# Mutating a helical minibinder against a transglycosylase SLT domain protein

The target, a transglycosylase SLT domain-containing protein from Flavobacteriales: MANIKYKLLTFSGLLICGTLYNSTPVEDFCLEGPIERVFIEKEKEEFEKTDLLLEAMIQVESRGKEGSVGDKHLGRPSIGVLQIRPIMVKEVNRILKKRNIKKKYKLDDRYSREKSIEMFYIWKDYYHSEDSEEVIARCWNGGPKGWKRKATEHYWSKVKTELNKLVGRSA

The starting minibinder, 63 residues long: SPRDQIFLLVLMMRIMDEIGMPPEERTLAVEYAESPPGADSPEERAFRRVVRAARRVARARAQ

This is the structural model for those sequences.
């Protein structure tokens, strides 16, 4: 029912008509109709839950500093708001390849807040789409078995403290 | 917004996996989502296929 033909509205000028037809990809993906809106709202709600966790993790990892560099003495520095190591960039690129998408991240993309967050969500969606906040945070910090490693318990404690601050103020 | 773009990317990847979208079309759809809207193009057509598939998935899951 939502298939509306608007291609032929040319009363004053082509530029105005083109503006009326052109929408952003985000606006186009906001599906019309009550059933479709419920689906999108549910998906967005789940996504937004992870946003608070992500902001808590960013606070713990770097205090939000895009230029942050850690572990320089190890020869594989952690960089940016999420302190991404080179192996995580490689893993995200591997995920994209497995999903048949040619998009690829470079090591210097770790300095970008937006690209770091993209990499986090690509990783999280692939490996941890239904996992708890604790599992997500501990595996980010400690690798695939991070959820059971004693060393990541302290990391989760710090993230949980920051998360509780954000949740309390959001309410 | 930047966060809405990431949400779009994640949801698109899930839908494209669910419908088994061909590899070359997946890349085109993602490129469109990351670019400003443009005239009719292979990228826009691939993206519109994802939108139609998302509508079908949403309707199927409502049952």
């Amino acid at each position: 029912m939502a298939n509306i033909k608007y291609k032929l509205l040319t009363f004053s000028g082509l530029l105005i008509c083109g503006t009326l037809y052109n929408s952003t990809p985000v606006e186009d993906f906001c599906l019309e109709g009550p059933i479709e809106r419920v689906f999108i709202e549910k998906e967005k709600e789940e996504f937004e839950k992870t946003d608070l966790l992500l902001e808590a993790m960013i606070q713990v990892e770097s205090r939000g500093k895009e230029g942050s560099v850690g572990d320089k003495h190890l020869g594989r520095p952690s960089i940016g708001v999420l302190q991404i190591r080179p192996i995580m960039v490689k893993e995200v690129n591997r995920i994209l390849k497995k999903r048949n998408i040619k998009k690829k991240y470079k090591l210097d993309d770790r300095y970008s807040r937006e690209k770091s967050i993209e990499m986090f969500y690509i990783w999280k969606d692939y490996y941890h789409s239904e996992d708890s906040e604790e599992v997500i945070a501990r595996c980010w910090n400690g690798g695939p078995k991070g959820w059971k490693r004693k060393a990541t318990e302290h990391y989760w404690s710090k993230v949980k403290t920051e998360l509780n601050k954000l949740v309390g103020r959001s309410a | 917004s930047p966060r809405d773009q990431i949400f779009l990317l994640v949801l698109m990847m899930r839908i494209m996996d669910e419908i088994g979208m061909p590899p070359e079309e997946r890349t085109l759809a993602v490129e469109y989502a990351e670019s400003p809207p443009g005239a009719d193009s292979p990228e826009e057509r691939a993206f519109r296929r994802v939108v139609r598939a998302a509508r079908r998935v949403a309707r199927a899951r409502a049952q």

All structures and outcomes described here were predicted by a model, and none was measured in an experiment.

The site mixed hydrophobic patches with charged edges. Binder helix 1 lay against target Phe29, Phe39, Phe47, Tyr121 and Ile122. Helix 2 met the target's Arg99 to Lys103 stretch, while helix 3 covered target Phe29 and Phe39 and paired arginines with nearby acids. Every mutation below was made in the binder, starting from the best design so far, called the reference.

Round 1. With Arg55 mutated to Lys, binding was predicted to be poorer. Arg55 had rested against target Glu36. The lysine also reached target Asp28 and Leu31 and hydrogen-bonded to the Glu27 backbone, but the binder shifted, and its Leu11 left target Glu43. The local gains may not have repaid that disturbance.

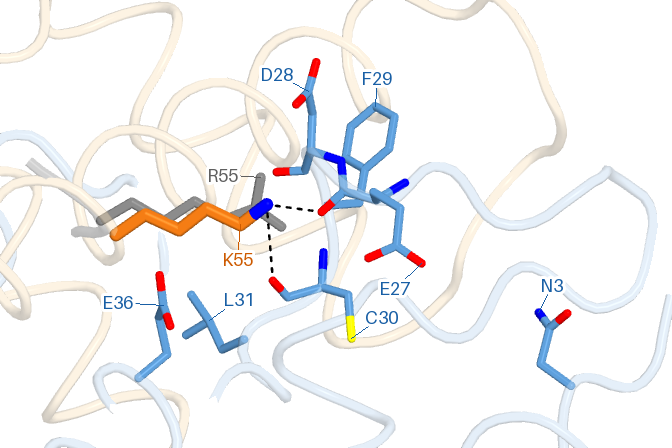
Arg55 to Lys, with the old side chain gray, the new one orange, and target residues including Glu27, Asp28, Leu31 and Glu36 blue. The close-ups each come from a single predicted structure, whose polar contacts are dashed; the text follows the consensus of the predictions, so the two can differ.

Round 2. Given Gln5 to Arg, Val10 to Ile and Pro23 to Ala, the binder was predicted to bind more readily, and it became the reference. Gln5 had only grazed target Val26, whereas Arg5 formed salt bridges with target Glu114 and Glu118. Ile10, one carbon larger than valine, kept target Asp125 and added Tyr121 and Ile122. Ala23 touched target Asn100 as proline had. Both charge pairing and fuller packing could have helped.

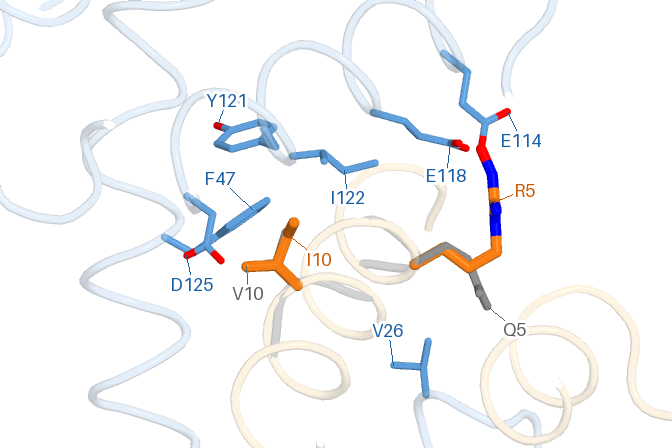
Val10 to Ile and Gln5 to Arg, with target Glu114, Glu118, Tyr121, Ile122 and Asp125.

Round 3. The variant with Arg3 to Lys, Phe47 to Asn and Arg48 to Asn engaged the target less strongly than the reference in the model. Lys3 kept the salt bridge to target Asp51 but lost the one to Glu55. The asparagines gave up contacts with target Pro25, Asp28 and Phe29, and the binder moved. A small amide probably covered that patch poorly compared with a ring, although no mutation was tested alone.

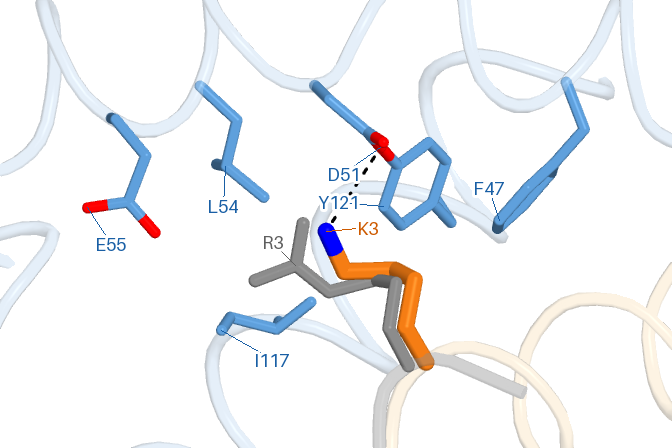
Arg3 to Lys, with target Phe47, Asp51, Glu55 and Tyr121.

Round 4. With Arg5 to Gln, Ala23 to Pro and Arg48 to Glu in place, the binder was predicted to match the reference, which was retained. Salt bridges to target Glu114, Glu118 and Asp28 disappeared at no evident net cost. Of the round 2 mutations only Ile10 remained, suggesting that it had supplied much of that gain.

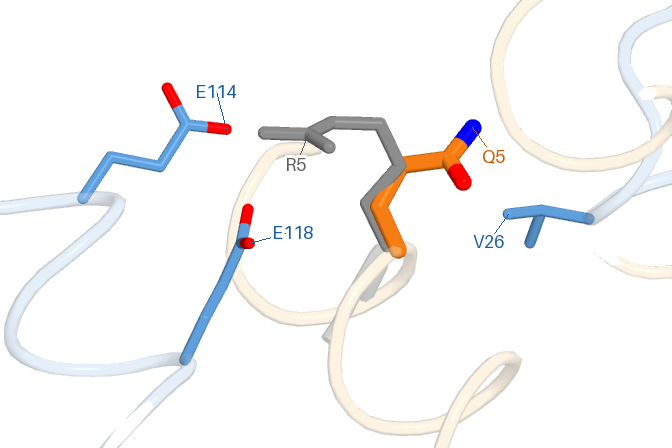
Arg5 to Gln, with target Val26, Glu114 and Glu118.

Round 5. When Ile10 was changed to Arg, computed binding was far poorer. The arginine paired with target Asp125, but it lost Ile122 and approached the target's positive Lys124. Binder Arg14 also lost its own bridge to Asp125. The mutation seemed to trade one salt bridge for another while sacrificing hydrophobic fit.

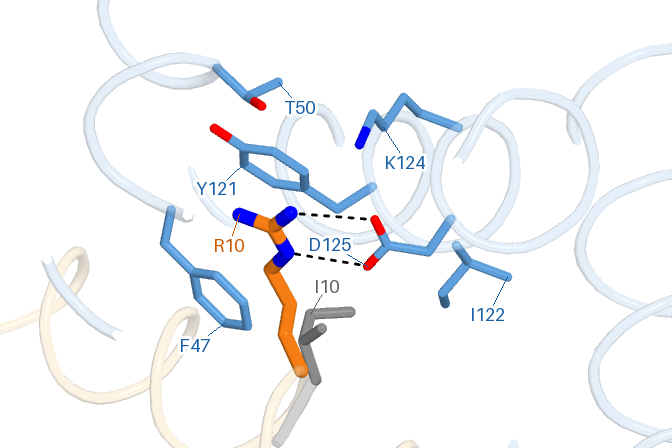
Ile10 to Arg, with target Tyr121, Ile122, Lys124 and Asp125.

Round 6. Carrying Ile15 to Phe, the binder was expected to bind less readily. Ile15 had only brushed target Phe39, and the ring found no lasting partner. The binder shifted, its Asp4 leaving target Val26 and its Arg5 leaving Glu114. Extra bulk may have disturbed the fit even from this marginal position.

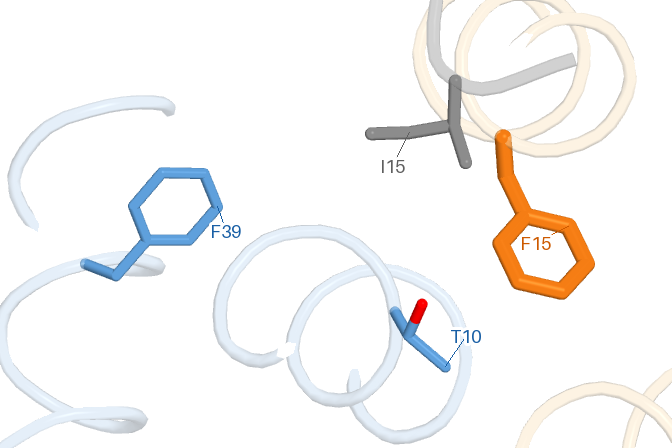
Ile15 to Phe, with target Thr10 and Phe39.

Round 7. The Met13 to Leu variant was modelled to engage the target about as strongly as the reference, and was not kept. Leucine held target Arg99 and Ile101 but no longer reached Leu96. Elsewhere, binder Leu9 gained target Ile122 while binder Val30 lost Ile101, so the changes may have balanced.

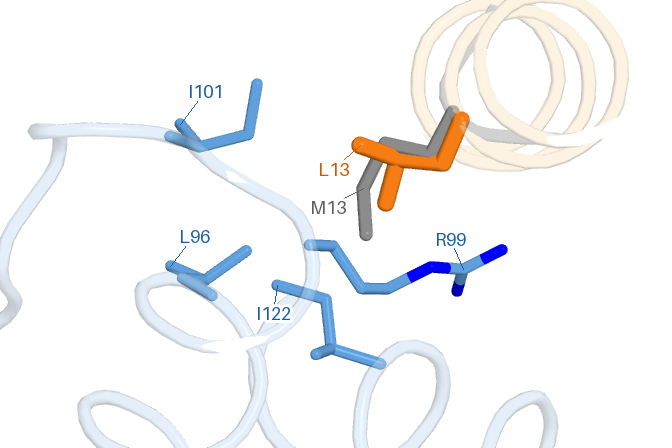
Met13 to Leu, with target Leu96, Arg99, Ile101 and Ile122.

Round 8. With Ile10 to Leu, Leu11 to Asp and Ala23 to Asn in place, predicted binding fell far below the reference. The model could not place the binder reliably, so the new contacts were unknown. Leu11 had sat against target Phe29, Phe39 and Glu43, where aspartate would put a negative charge beside two rings and another acid. That was a plausible cause, though not an isolated one.

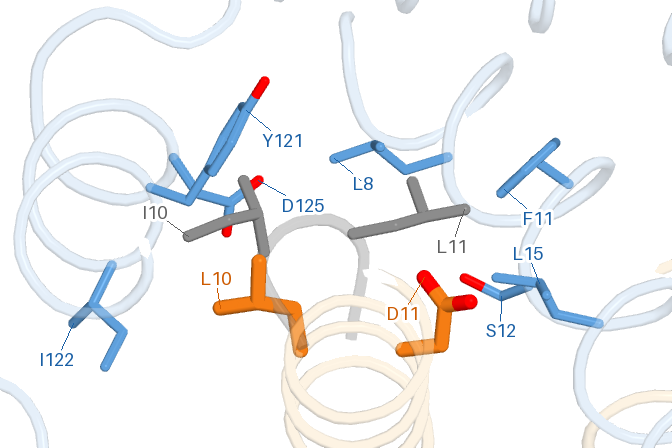
Ile10 to Leu and Leu11 to Asp, with target residues including Tyr121, Ile122 and Asp125.

Round 9. Once Ala33 to Leu and Arg55 to Lys were made, binding was predicted to be better, and both entered the reference. On helix 2, Leu33 settled against target Pro25, which alanine had scarcely reached. Lys55 touched target Glu36 as arginine had. Because Lys55 alone had lost in round 1, the leucine seemed the likelier contributor, although the background had since changed.

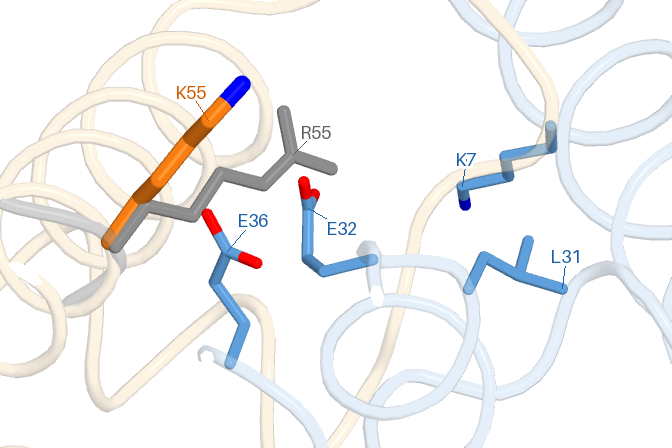
Arg55 to Lys, with target Leu31, Glu32 and Glu36.

Round 10. Given Met12 to Tyr, Arg14 to Tyr and Ala58 to Met, the binder bound far less readily in the model. Position 12 lost target Phe29, position 14 lost its salt bridges to target Glu43 and Asp125, and the pose changed. Met58 kept alanine's partners, target Glu36 and Phe39, so the contacts pointed more toward the helix 1 mutations.

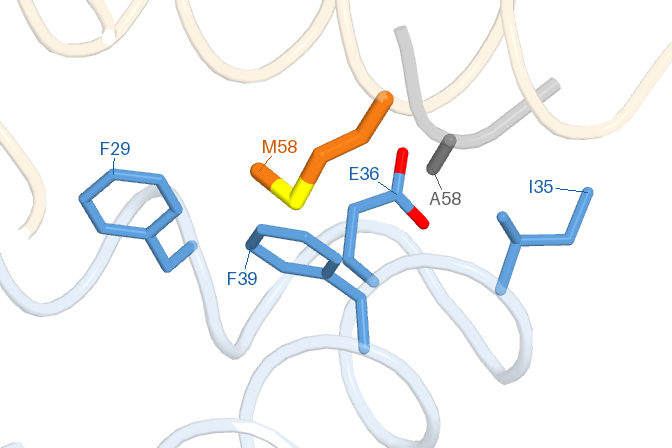
Ala58 to Met, with target Phe29, Ile35, Glu36 and Phe39.

Round 11. The variant with Pro2 to Lys and Arg26 to Gln was predicted to engage less strongly than the reference. Lys2 made fuller contact with target Glu114. Arg26 had hydrogen-bonded to the backbone of target Arg99 and lain along Asn100 and Ile101, all of which the shorter glutamine hardly reached. Binder Asp17 also lost its bridge to Arg99, suggesting that this edge had loosened.

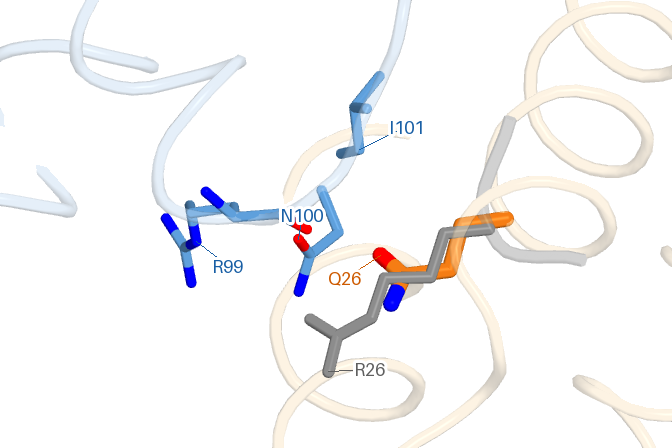
Arg26 to Gln, with target Arg99, Asn100 and Ile101.

Round 12. After Phe47 to Ile and Lys55 to Glu, the expected binding was poorer. Isoleucine did not replace the ring's contacts with target Pro25, Asp28 and Phe29, echoing round 3. Glu55 lay against target Leu31 and Glu36, placing one acid beside another. Either change could have contributed.

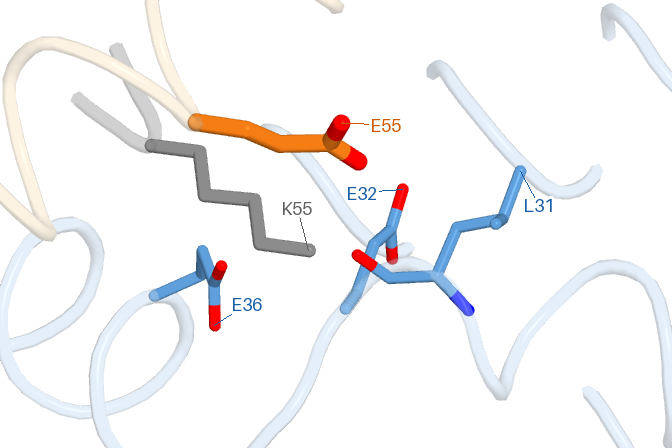
Lys55 to Glu, with target Leu31, Glu32 and Glu36.

Round 13. When Arg56 was mutated to Glu, computed binding was better, and this design became the reference. Neither side chain held a steady contact with the target, and binder Leu33 lost target Pro25, so the contacts did not explain the gain. One possibility was reduced charge repulsion within the arginine-rich helix 3.

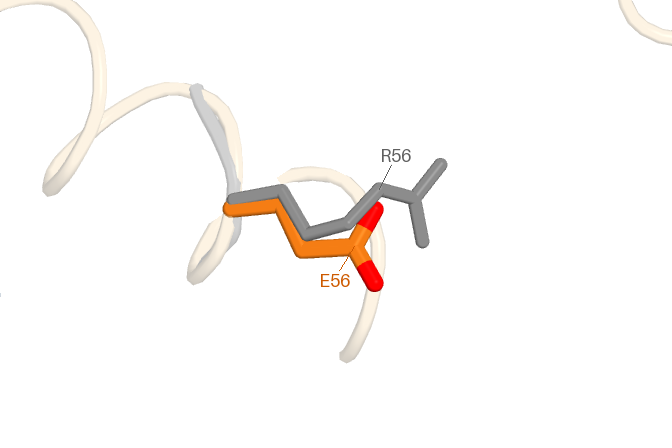
Arg56 to Glu, with no target residue near enough to be drawn.

Round 14. Carrying Leu8 to Lys and Leu9 to Ala, the binder was predicted to bind far less readily. Lys8 kept target Phe29 and hydrogen-bonded to the Glu27 backbone, but lost Val26. Ala9 gave up light contacts with target Tyr105 and Ile122, and binder Met13 left target Leu96 and Arg99. The new polar contact apparently could not replace the hydrophobic surface removed from helix 1.

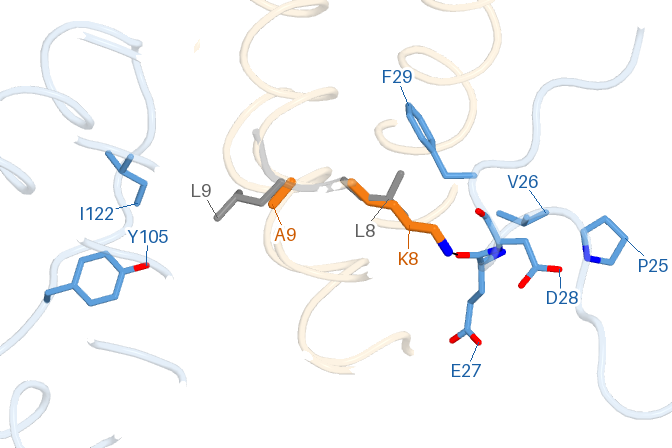
Leu8 to Lys and Leu9 to Ala, with target Val26, Glu27, Phe29, Tyr105 and Ile122.

Round 15. The Leu11 to Phe variant engaged the target about as strongly as the reference in the model, and was not carried forward. The ring kept target Phe29, Phe39 and Glu43 and added Ile40, while binder Arg61 lost its bridge to Glu43. This pocket seemed to accept a larger hydrophobic residue without rewarding it.

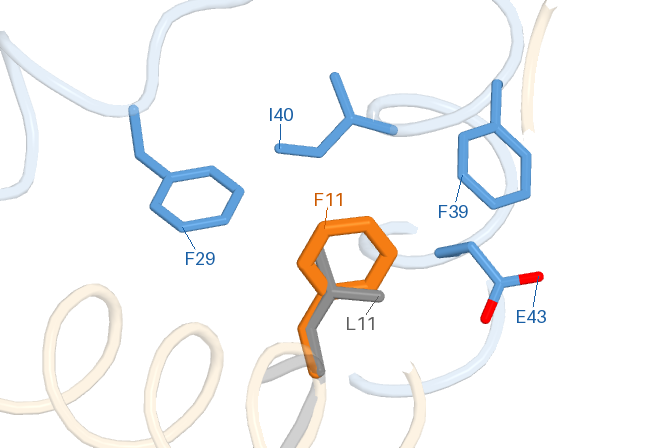
Leu11 to Phe, with target Phe29, Phe39, Ile40 and Glu43.

Round 16. With Arg26 to Lys, Tyr32 to Phe and Ala54 to Gln in place, the binder was predicted to underperform the reference by a wide margin. Lys26 preserved arginine's contacts. Phe32 lost target Pro25 and, lacking a hydroxyl, the hydrogen bond to Asp28. Ala54 had fitted against target Phe29 and Leu31, whereas Gln54 met Phe39 and Ile40 in a shifted pose, perhaps because it was too large for the original space.

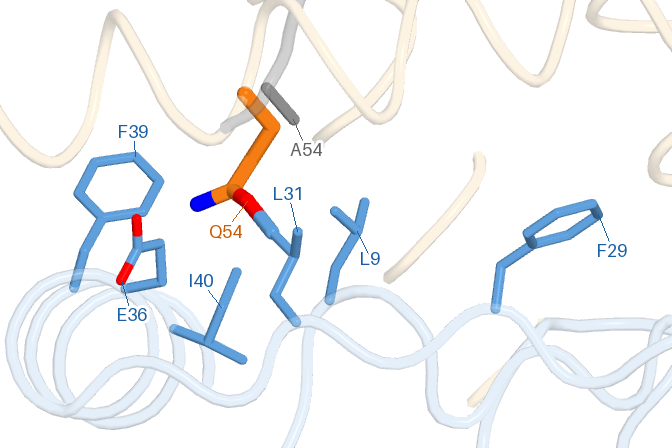
Ala54 to Gln, with target Phe29, Leu31, Phe39 and Ile40.

Round 17. When Phe7 to Tyr, Leu11 to Ala and Lys55 to Glu were made, modelled binding was far poorer. Tyr7 hydrogen-bonded to target Asp51 but left Ile40, Glu43 and Lys44. Ala11 lost target Phe29 and Phe39, and Glu55 exchanged target Leu31 and Glu36 for a salt bridge with Arg37 as the binder moved. The loss of central packing probably outweighed the new polar pairs.

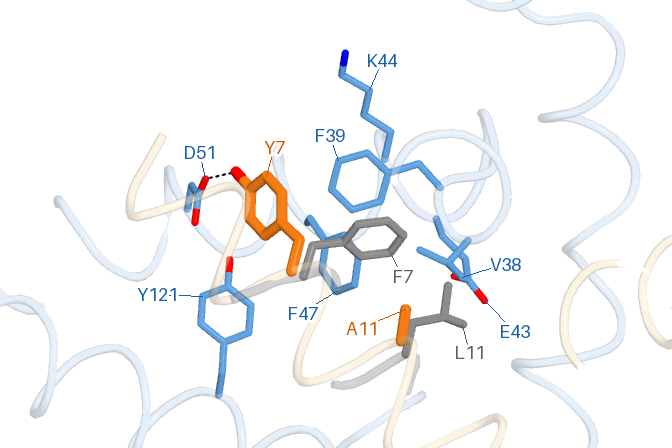
Phe7 to Tyr and Leu11 to Ala, with target Phe39, Glu43, Lys44, Phe47 and Asp51.

Round 18. Given Ile10 to Gln, Met12 to Trp and Met13 to Ile, the binder was expected to bind far less readily. Gln10 left target Tyr121, Ile122 and Asp125 for Phe47, Trp12 lost target Phe29, and Ile13 retained only target Arg99 and Ile101. The pose shifted, plausibly because polarity, bulk and branching had all changed along one stretch of helix 1.

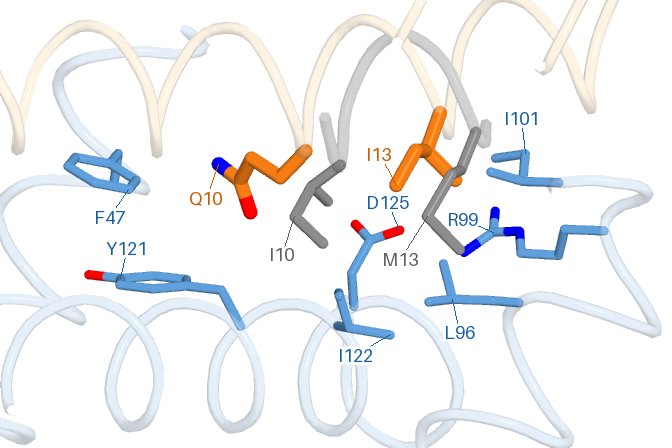
Met13 to Ile and Ile10 to Gln, with target Phe47, Arg99, Ile101, Tyr121 and Ile122.

The best design was the reference from round 13, which carried Gln5 to Arg, Val10 to Ile, Pro23 to Ala, Ala33 to Leu, Arg55 to Lys and Arg56 to Glu. It was predicted to bind far better than the start, with a confidently modelled interface.

Its sequence: SPRDRIFLLILMMRIMDEIGMPAEERTLAVEYLESPPGADSPEERAFRRVVRAAKEVARARAQ

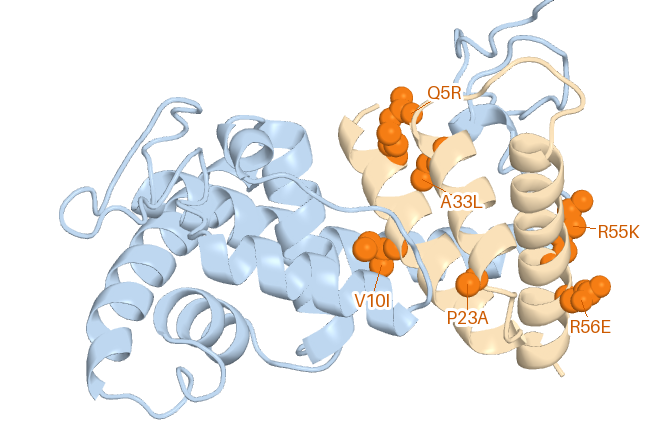
The final complex, with the target pale blue, the binder pale orange and the side chains that differ from the start as orange spheres.

Overall, the predictions favored a hydrophobic core on binder helix 1: isoleucine at 10 against target Tyr121 and Ile122, leucine or phenylalanine at 11 against target Phe29 and Phe39, and methionine or leucine at 13. They also favored keeping binder Phe7, Leu8, Met12, Tyr32, Phe47 and the small Ala54, although that evidence came from combined mutations. Around this core, the better designs kept binder Arg3 and Arg14 beside target acids, and a long basic residue at 26 reaching the backbone of target Arg99. Glutamate was preferred to arginine at binder position 56, outside the interface.

The changes to avoid were charged or polar residues in the core, smaller side chains at its hydrophobic anchors, and added bulk at binder position 15 and possibly 12 and 54. A new hydrogen bond or salt bridge did not improve predicted binding when core packing was lost along with it.